# A helical minibinder against the putative DNA-invertase from lambdoid prophage Rac

Target, a Georgenia protein or possibly one domain of it: MTRLGYVRVDRLGDDDSDQHEALRRAGVRRANIFTDTASSTTTASSRPGWRLLLEELRPGDTVVVSRLSTLGGDPTDVALTLGALELMGASVRAVHEGLDTGERPGPTLEALAVMLAPSPPTLKPSAA

Starting binder, 91 residues: SLSEEEKKELLEQLKRDKEAYKEAVRRGASKEEIDEAFENLLDSFIEYVIHQLESPQEKSSFVRIIEQLLIIKGIENIEGPKERLREIEEQ

Modelled complex:
Amino acid sequence: MTRLGYVRVDRLGDDDSDQHEALRRAGVRRANIFTDTASSTTTASSRPGWRLLLEELRPGDTVVVSRLSTLGGDPTDVALTLGALELMGASVRAVHEGLDTGERPGPTLEALAVMLAPSPPTLKPSAA
Amino acid sequence: SLSEEEKKELLEQLKRDKEAYKEAVRRGASKEEIDEAFENLLDSFIEYVIHQLESPQEKSSFVRIIEQLLIIKGIENIEGPKERLREIEEQ
């Protein structure tokens, strides 16, 4: 079981110190941090750090981010990414949101259903 | 569009396939058995998720995310899920 950290900034030179501190406090070793300079609207294949993280990922590992928005700017894409990580047998921890899909009561897949579910006739659900 | 009961049945199938995959990995089953369990899991995951999405953009994002994951992990011999992803793109 390994904690893999992911850090993303929109532009080269942007301050990433808060993300690194959150990961450090979450017990992510610096050698296990993957970093990208890429817009939140880019796909995973255009993020080489994310690709390397996925290549290292094993069932039982935890992916740690400072915030869910690190995974993407669109809530649906974030929810789908969480689902894809669950498919790989990985847990996700988002430090600022206090989310840990490996330690929450109830099934992780039911949490995804709530995030992805169509709203009742009056409202649409939002992911993240 | 599926009823809430049909969506619940898809979730239960997904849970069973997830446990079967985890058990096969934990037990150290053959590569062929683990690959088959993963294909079943992927198929049930696609069905569960696609029926939650409403827009073509959301469905297209889903297909892209899954296809990229399959490429990155080098996952092969998953013709059923691949055919399903193609059908989703063609709608």

The site is mostly helical, with a hydrophobic surface formed by target L54, L80, L87, M88, L109 and L116 and polar residues such as S45, T76, E86 and E110 alongside. The binder meets it with three helices. Helix 1 faces target E86, L109 and E110, helix 2 covers L87 and reaches L116, and helix 3 runs from T76 past L80 to L54.

All effects on binding described here, and the structures behind them, are computed predictions rather than experimental results. Each design is made from and compared with the template, the best binder so far, which is initially the starting sequence.

## Helix 3 and the patch around target L80 and L87

F62→V is predicted to diminish binding sharply. In the template, this helix 3 phenylalanine rests against target L80, while the valine variant cannot be placed reliably on the target. A short, branched side chain probably fails to fill the space the ring occupies.

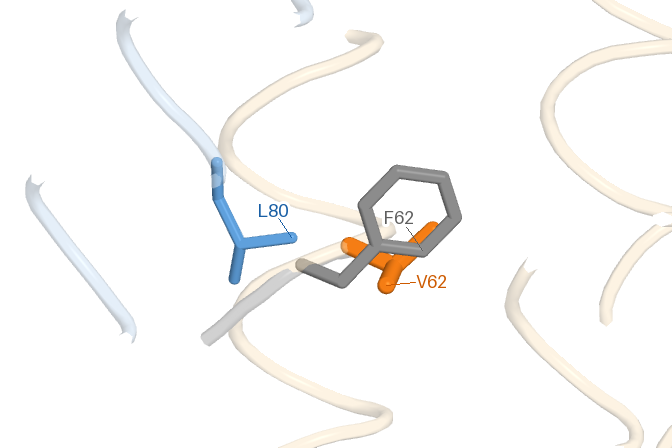
F62→V overlaid on the template's pose near target L80, with the old side chain gray, the new one orange and target residues blue. Dashes in these pictures mark polar contacts in a single prediction; some don't hold up in repeat predictions, and the text doesn't count them.

With F38→Y/K73→Q, predicted affinity decreases greatly, and no dependable binding arrangement emerges. In the template, binder F38 on helix 2 touches target L87, and binder K73 on helix 3 hydrogen-bonds to the backbone of target L54, E55 and L57. Either a hydroxyl on a hydrophobic patch or the loss of lysine's charge at a target helix end could be responsible.

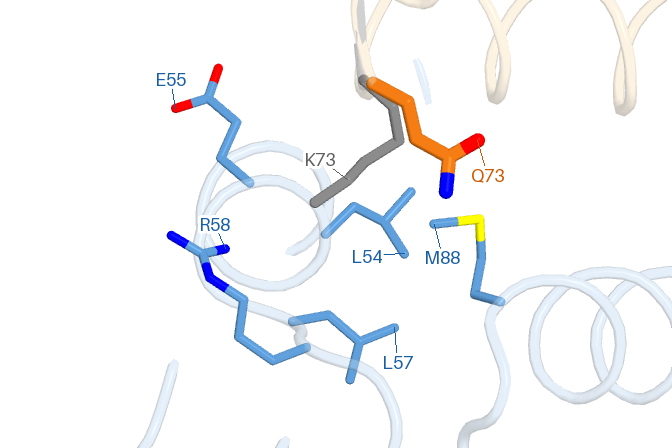
K73→Q overlaid on the template's pose, with target L54, E55, L57, R58 and M88.

E58→Q is predicted to boost binding and gives a new template. Both side chains, early in helix 3, touch target T76 and hydrogen-bond to it, while elsewhere binder Y48 loses contact with target A113. These contacts do not explain the gain, though a neutral amide may be easier to bury partly than a carboxylate.

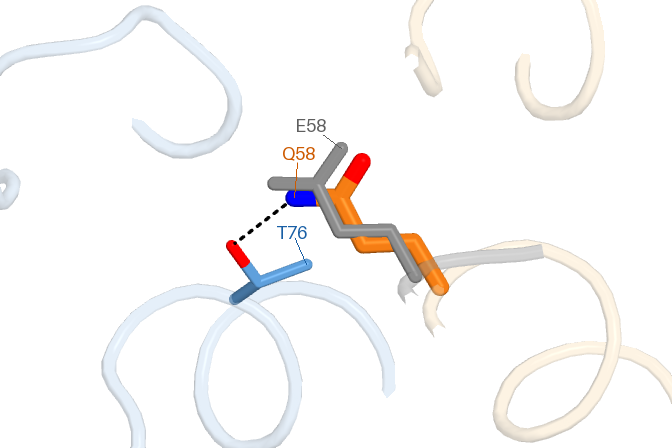
E58→Q beside target T76.

The Q68→L design is predicted to bind much more weakly. Glutamine on helix 3 lies against target S45, and with leucine the binder's placement becomes uncertain. This part of the site may prefer a polar partner.

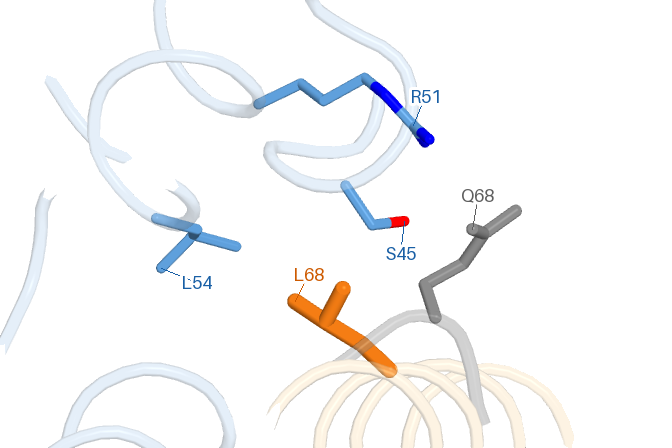
Q68→L overlaid on the template's pose, with target S45, R51 and L54.

I71→K leaves predicted affinity about the same, so the template keeps isoleucine. Neither side chain at this helix 3 position makes a lasting contact with the target, which probably explains why the added charge is tolerated.

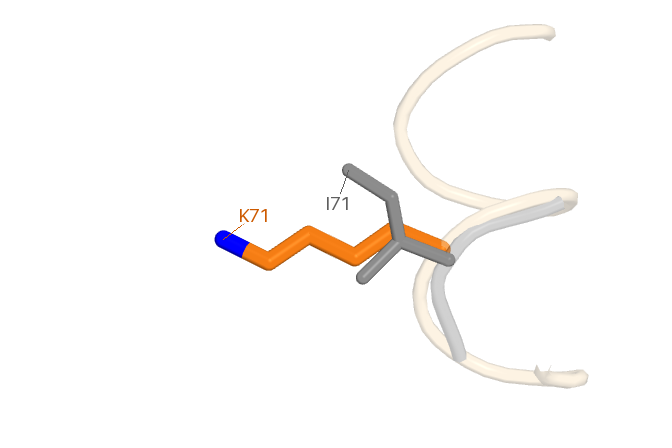
I71→K, with no target residue near enough to be drawn.

## The end of helix 2 and the face of helix 3

Q52→L has little effect on predicted binding and is not adopted here. Glutamine at the end of helix 2 touches target L116, and leucine reaches A113 as well. The broader nonpolar contact brings no clear benefit in this template.

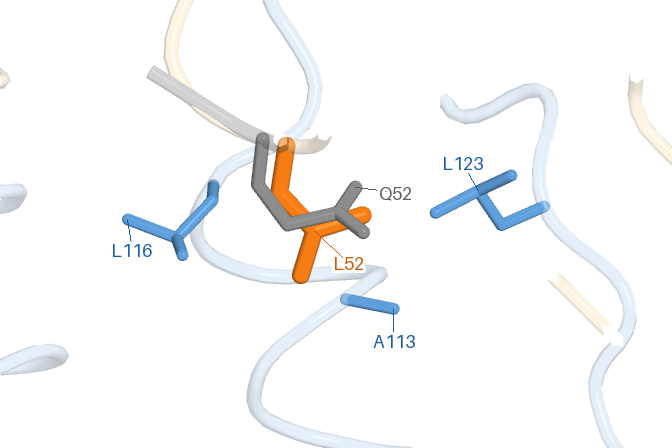
Q52→L with target A113, L116 and L123.

Predicted affinity decreases steeply with R64→P. The arginine only grazes target T43, yet the proline variant has no well-defined position on the target. Proline lacks the backbone NH that helical hydrogen bonding needs, so distortion of helix 3 is a likelier cause than the lost contact.

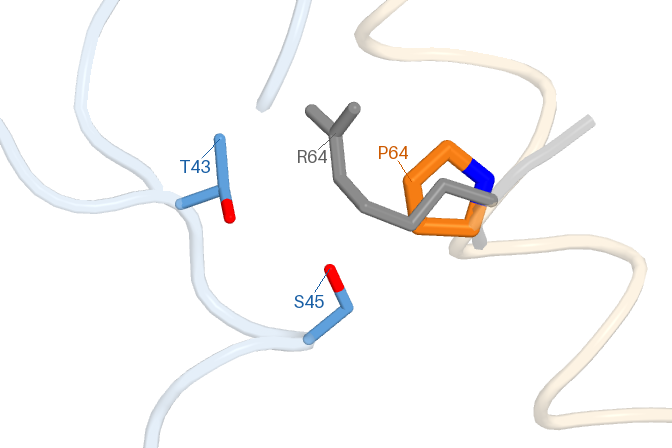
R64→P near target T43 and S45.

The S61→L/I72→T design is predicted to bind more tightly, and both helix 3 changes enter the template. Where serine only brushes target D77, leucine lies against T43, T76, D77 and L80. Threonine keeps isoleucine's contacts with target L54 and E55 but gives up R51.

Elsewhere, binder Y48 gains a hydrogen bond to the backbone of target L109, while binder K15, L69 and I75 lose packing against target E110, A84 and M88, respectively. Better filling around position 61 is a plausible source of the gain, but neither change is tested alone.

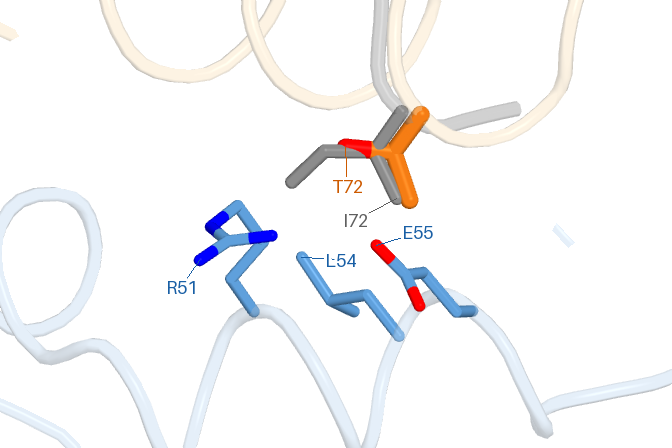
I72→T with target R51, L54 and E55.

On this template, Q68→L is predicted to diminish binding greatly. Leucine touches target S45, R51 and L54 but cannot make glutamine's hydrogen bond to the S45 backbone. Binder Y48 also trades its hydrogen bond to target L109 for contact with A113, and binder F45 reaches target L112. The added packing apparently does not compensate for the polar interactions lost.

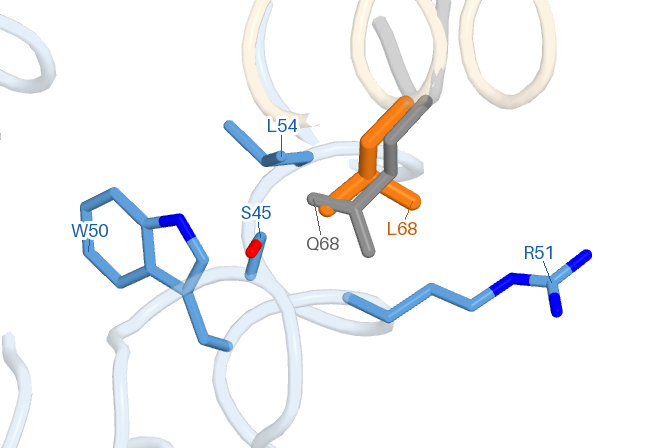
Q68→L with target S45, W50, R51 and L54.

## Helix 2 and the contact with target T76

F45→I/Q58→I brings a large decrease in predicted affinity, with no trustworthy placement of the binder. In the template, binder F45 covers target G83 and L87, and binder Q58 hydrogen-bonds to target T76. Isoleucine offers neither a flat ring to lie over glycine nor a polar group for threonine, so either change could be at fault.

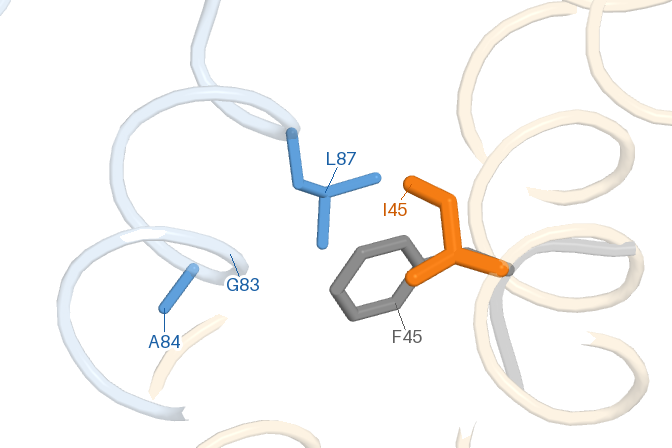
F45→I overlaid on the template's pose, with target G83, A84 and L87.

With L41→M/Y48→W, both on helix 2, the design is predicted to bind far more weakly. Methionine keeps leucine's contact with target L87. Tryptophan spreads over target L109, L112 and A113 but loses tyrosine's hydrogen bond to the L109 backbone, and target L116 now meets binder V49 instead of L53. The lost bond or the larger ring may matter, although a cost from methionine cannot be excluded.

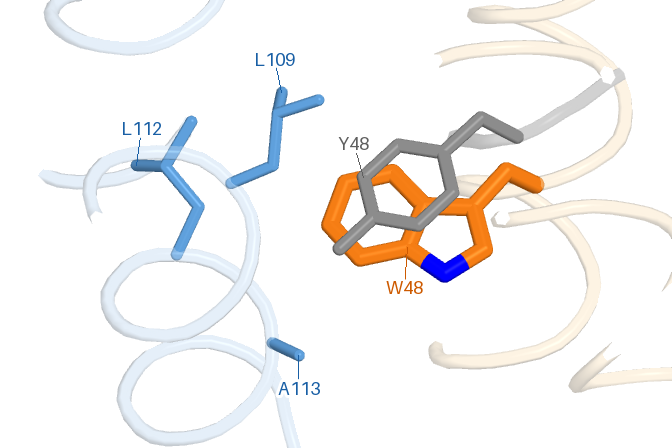
Y48→W with target L109, L112 and A113.

Q58→L is predicted to diminish binding severely. Glutamine hydrogen-bonds to target T76, which a leucine side chain cannot do, and the variant settles into no reliable arrangement. Together with the glutamate and isoleucine variants, this suggests that position 58 needs a hydrogen-bonding group.

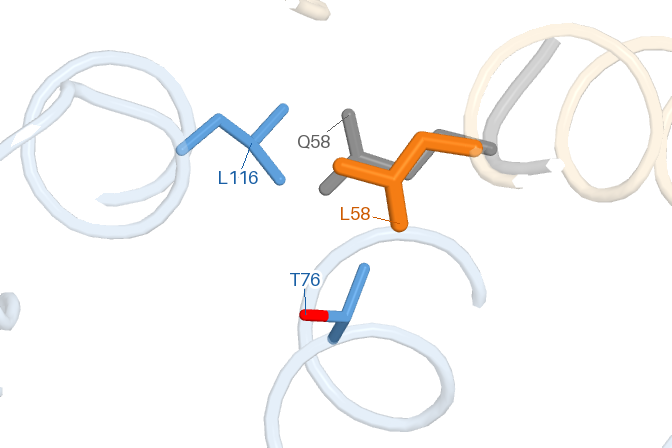
Q58→L with target T76 and L116.

## Around target M88, L109 and E110

Predicted affinity increases with Y21→W, which joins the template. Tyrosine on helix 1 has no persistent contact with the target, whereas tryptophan reaches target P59, M88 and G89. The larger ring appears to bridge a gap and extend the interface onto the neighbouring loops.

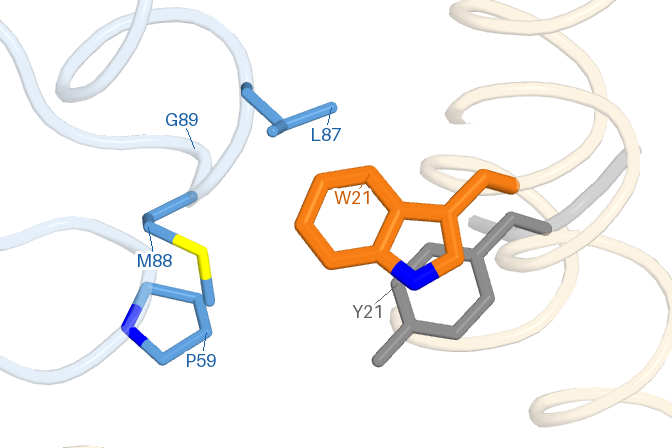
Y21→W with target P59, L87, M88 and G89.

The Y48→W/R64→D design is predicted to bind much more weakly. Tryptophan again covers target L109, L112 and A113 without tyrosine's backbone hydrogen bond, and aspartate loses arginine's faint contact with target S45. Binder Q52 also leaves target A113, and binder Q68 loses its hydrogen bond to target S45. Two poor results cast suspicion on tryptophan at position 48, but each involves a second change.

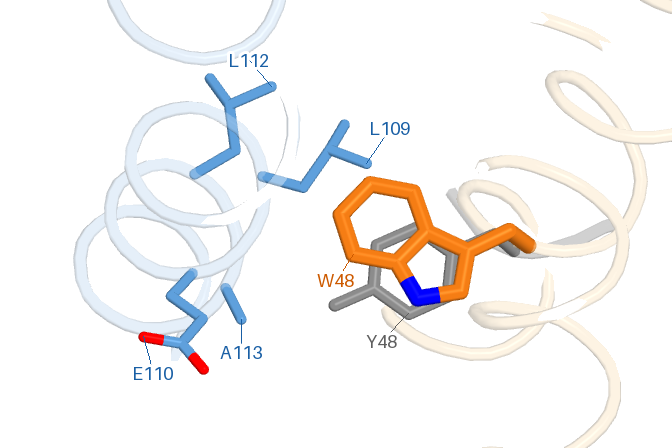
Y48→W with target L109, E110, L112 and A113.

For L69→I, predicted affinity decreases. This helix 3 residue stays against target M88 but exchanges L54 for A84, while binder Q68 picks up contact with target L54. Both side chains are hydrophobic and equal in size, so the cost probably comes from branching closer to the backbone.

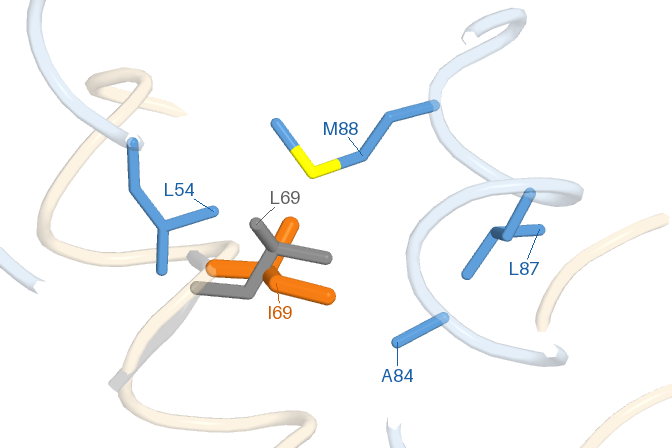
L69→I with target L54, A84, L87 and M88.

K15→L is predicted to diminish binding strongly. The helix 1 lysine forms a salt bridge with target E110, whereas leucine finds no stable partner on the target. Binder Q52 also loses contact with target L116. The charge pair seems to help hold this side of the interface in place.

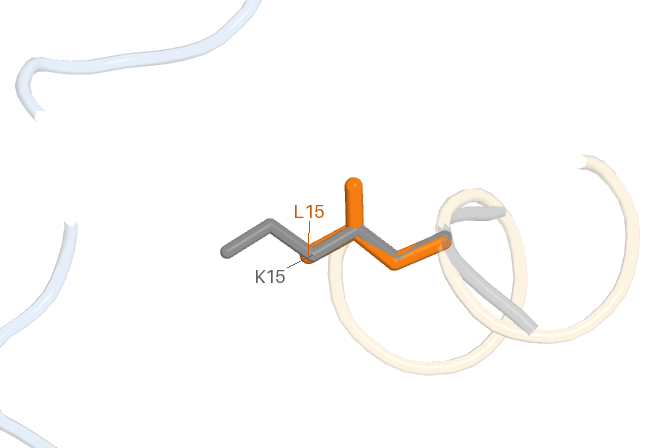
K15→L, with the template overlaid on the new pose and no target residue near enough to be drawn.

## The edges near target L116 and S45

On the current template, Q52→L is predicted to boost binding, and it is carried forward. Glutamine touches target A113 and L116, and leucine adds L112, although binder Q68 loses its hydrogen bond and packing with target S45. Leucine does not reach target L112 in the earlier, neutral test, so the intervening changes may let it sit better on this hydrophobic helix face.

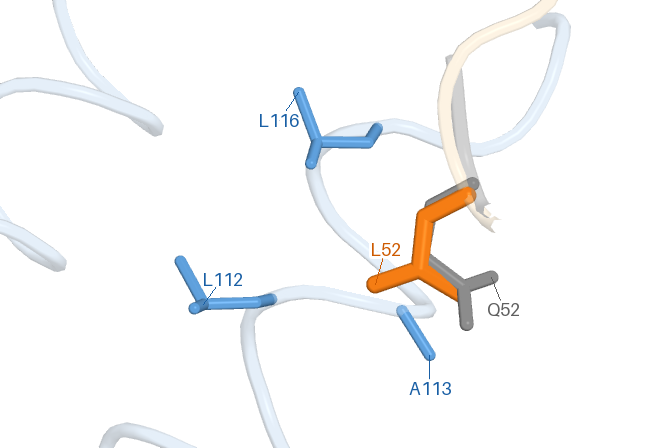
Q52→L with target L112, A113 and L116.

Predicted affinity is essentially unchanged by E54→T, and the template stays as it is. Glutamate, in the loop between helices 2 and 3, rests against target P118, which threonine only skims. Binder Q68 regains its hydrogen bond and packing with target S45, so small effects may be cancelling.

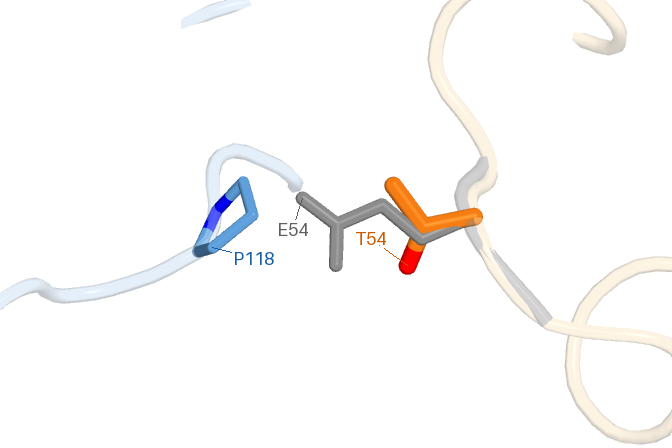
E54→T beside target P118.

With A29→E/Q68→L, predicted affinity decreases sharply. Binder loop position 29 makes no lasting target contact in either form. Leucine turns glutamine's light touch on target S45 into packing against S45, R51 and L54, but binder Y48 loses its hydrogen bond to target L109, and binder L52 and L69 leave target L112 and L54, respectively.

The earlier single changes point to leucine at position 68, though glutamate may contribute. Since this template already lacks the hydrogen bond to target S45, leucine may do its harm by shifting how the binder sits.

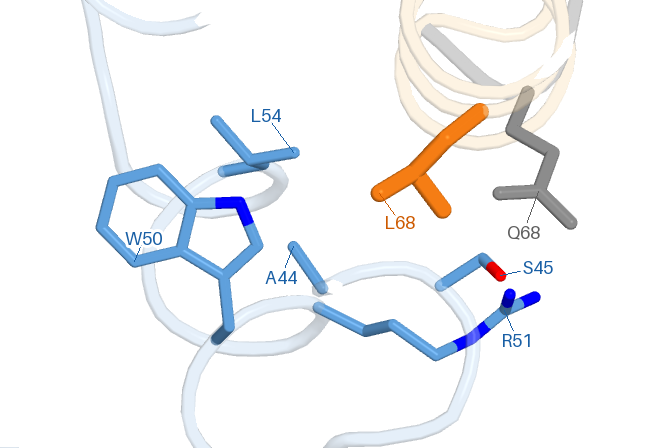
Q68→L with target A44, S45, W50, R51 and L54.

## The whole interface

The best design carries Y21→W/Q52→L/E58→Q/S61→L/I72→T. It is predicted to bind far more tightly than the starting binder, and its interface is modelled with confidence.

Its sequence: SLSEEEKKELLEQLKRDKEAWKEAVRRGASKEEIDEAFENLLDSFIEYVIHLLESPQQKSLFVRIIEQLLITKGIENIEGPKERLREIEEQ

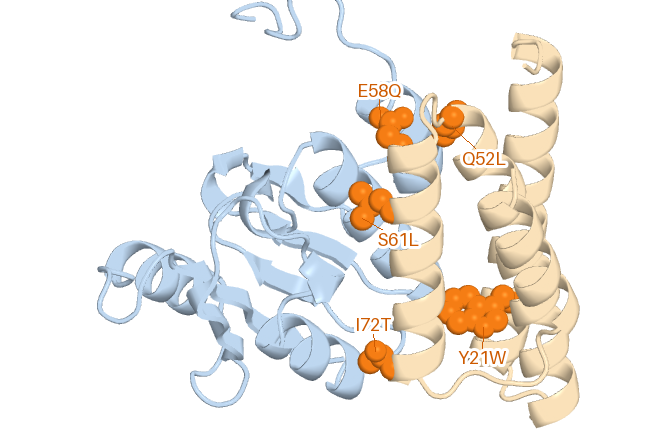
The final complex, with the target pale blue, the binder pale orange and side chains that differ from the start as orange spheres.

The predictions favor a closely fitted hydrophobic centre. Binder F38, L41, L42 and F45 surround target L87, and binder L61, F62 and I65 cover target L80, with phenylalanine much preferred to valine at 62. Binder L69 suits target L54 and M88 better than isoleucine does. Tryptophan at 21 extends this surface to target P59 and G89, and leucine at 52 helps in a setting where it reaches target L112. Leucine at 61 and threonine at 72 are supported only as a pair.

Around that centre, the predictions favor specific polar partners: lysine at 15 for target E110, a neutral hydrogen-bonding glutamine at 58 for target T76, and glutamine at 68 near target S45. Binder Y48 and K73, which hydrogen-bond to the target backbone, also look worth keeping, though the evidence comes from paired changes. The salt bridge from binder K18 to target E86 is retained but untested.

The changes to avoid, by these predictions, are leucine at 15, 58 or 68, proline at 64 within helix 3, and probably tryptophan at 48. Added hydrophobic contact tends to help where it fills open space, and to hurt where it replaces a polar anchor or unsettles the rest of the interface.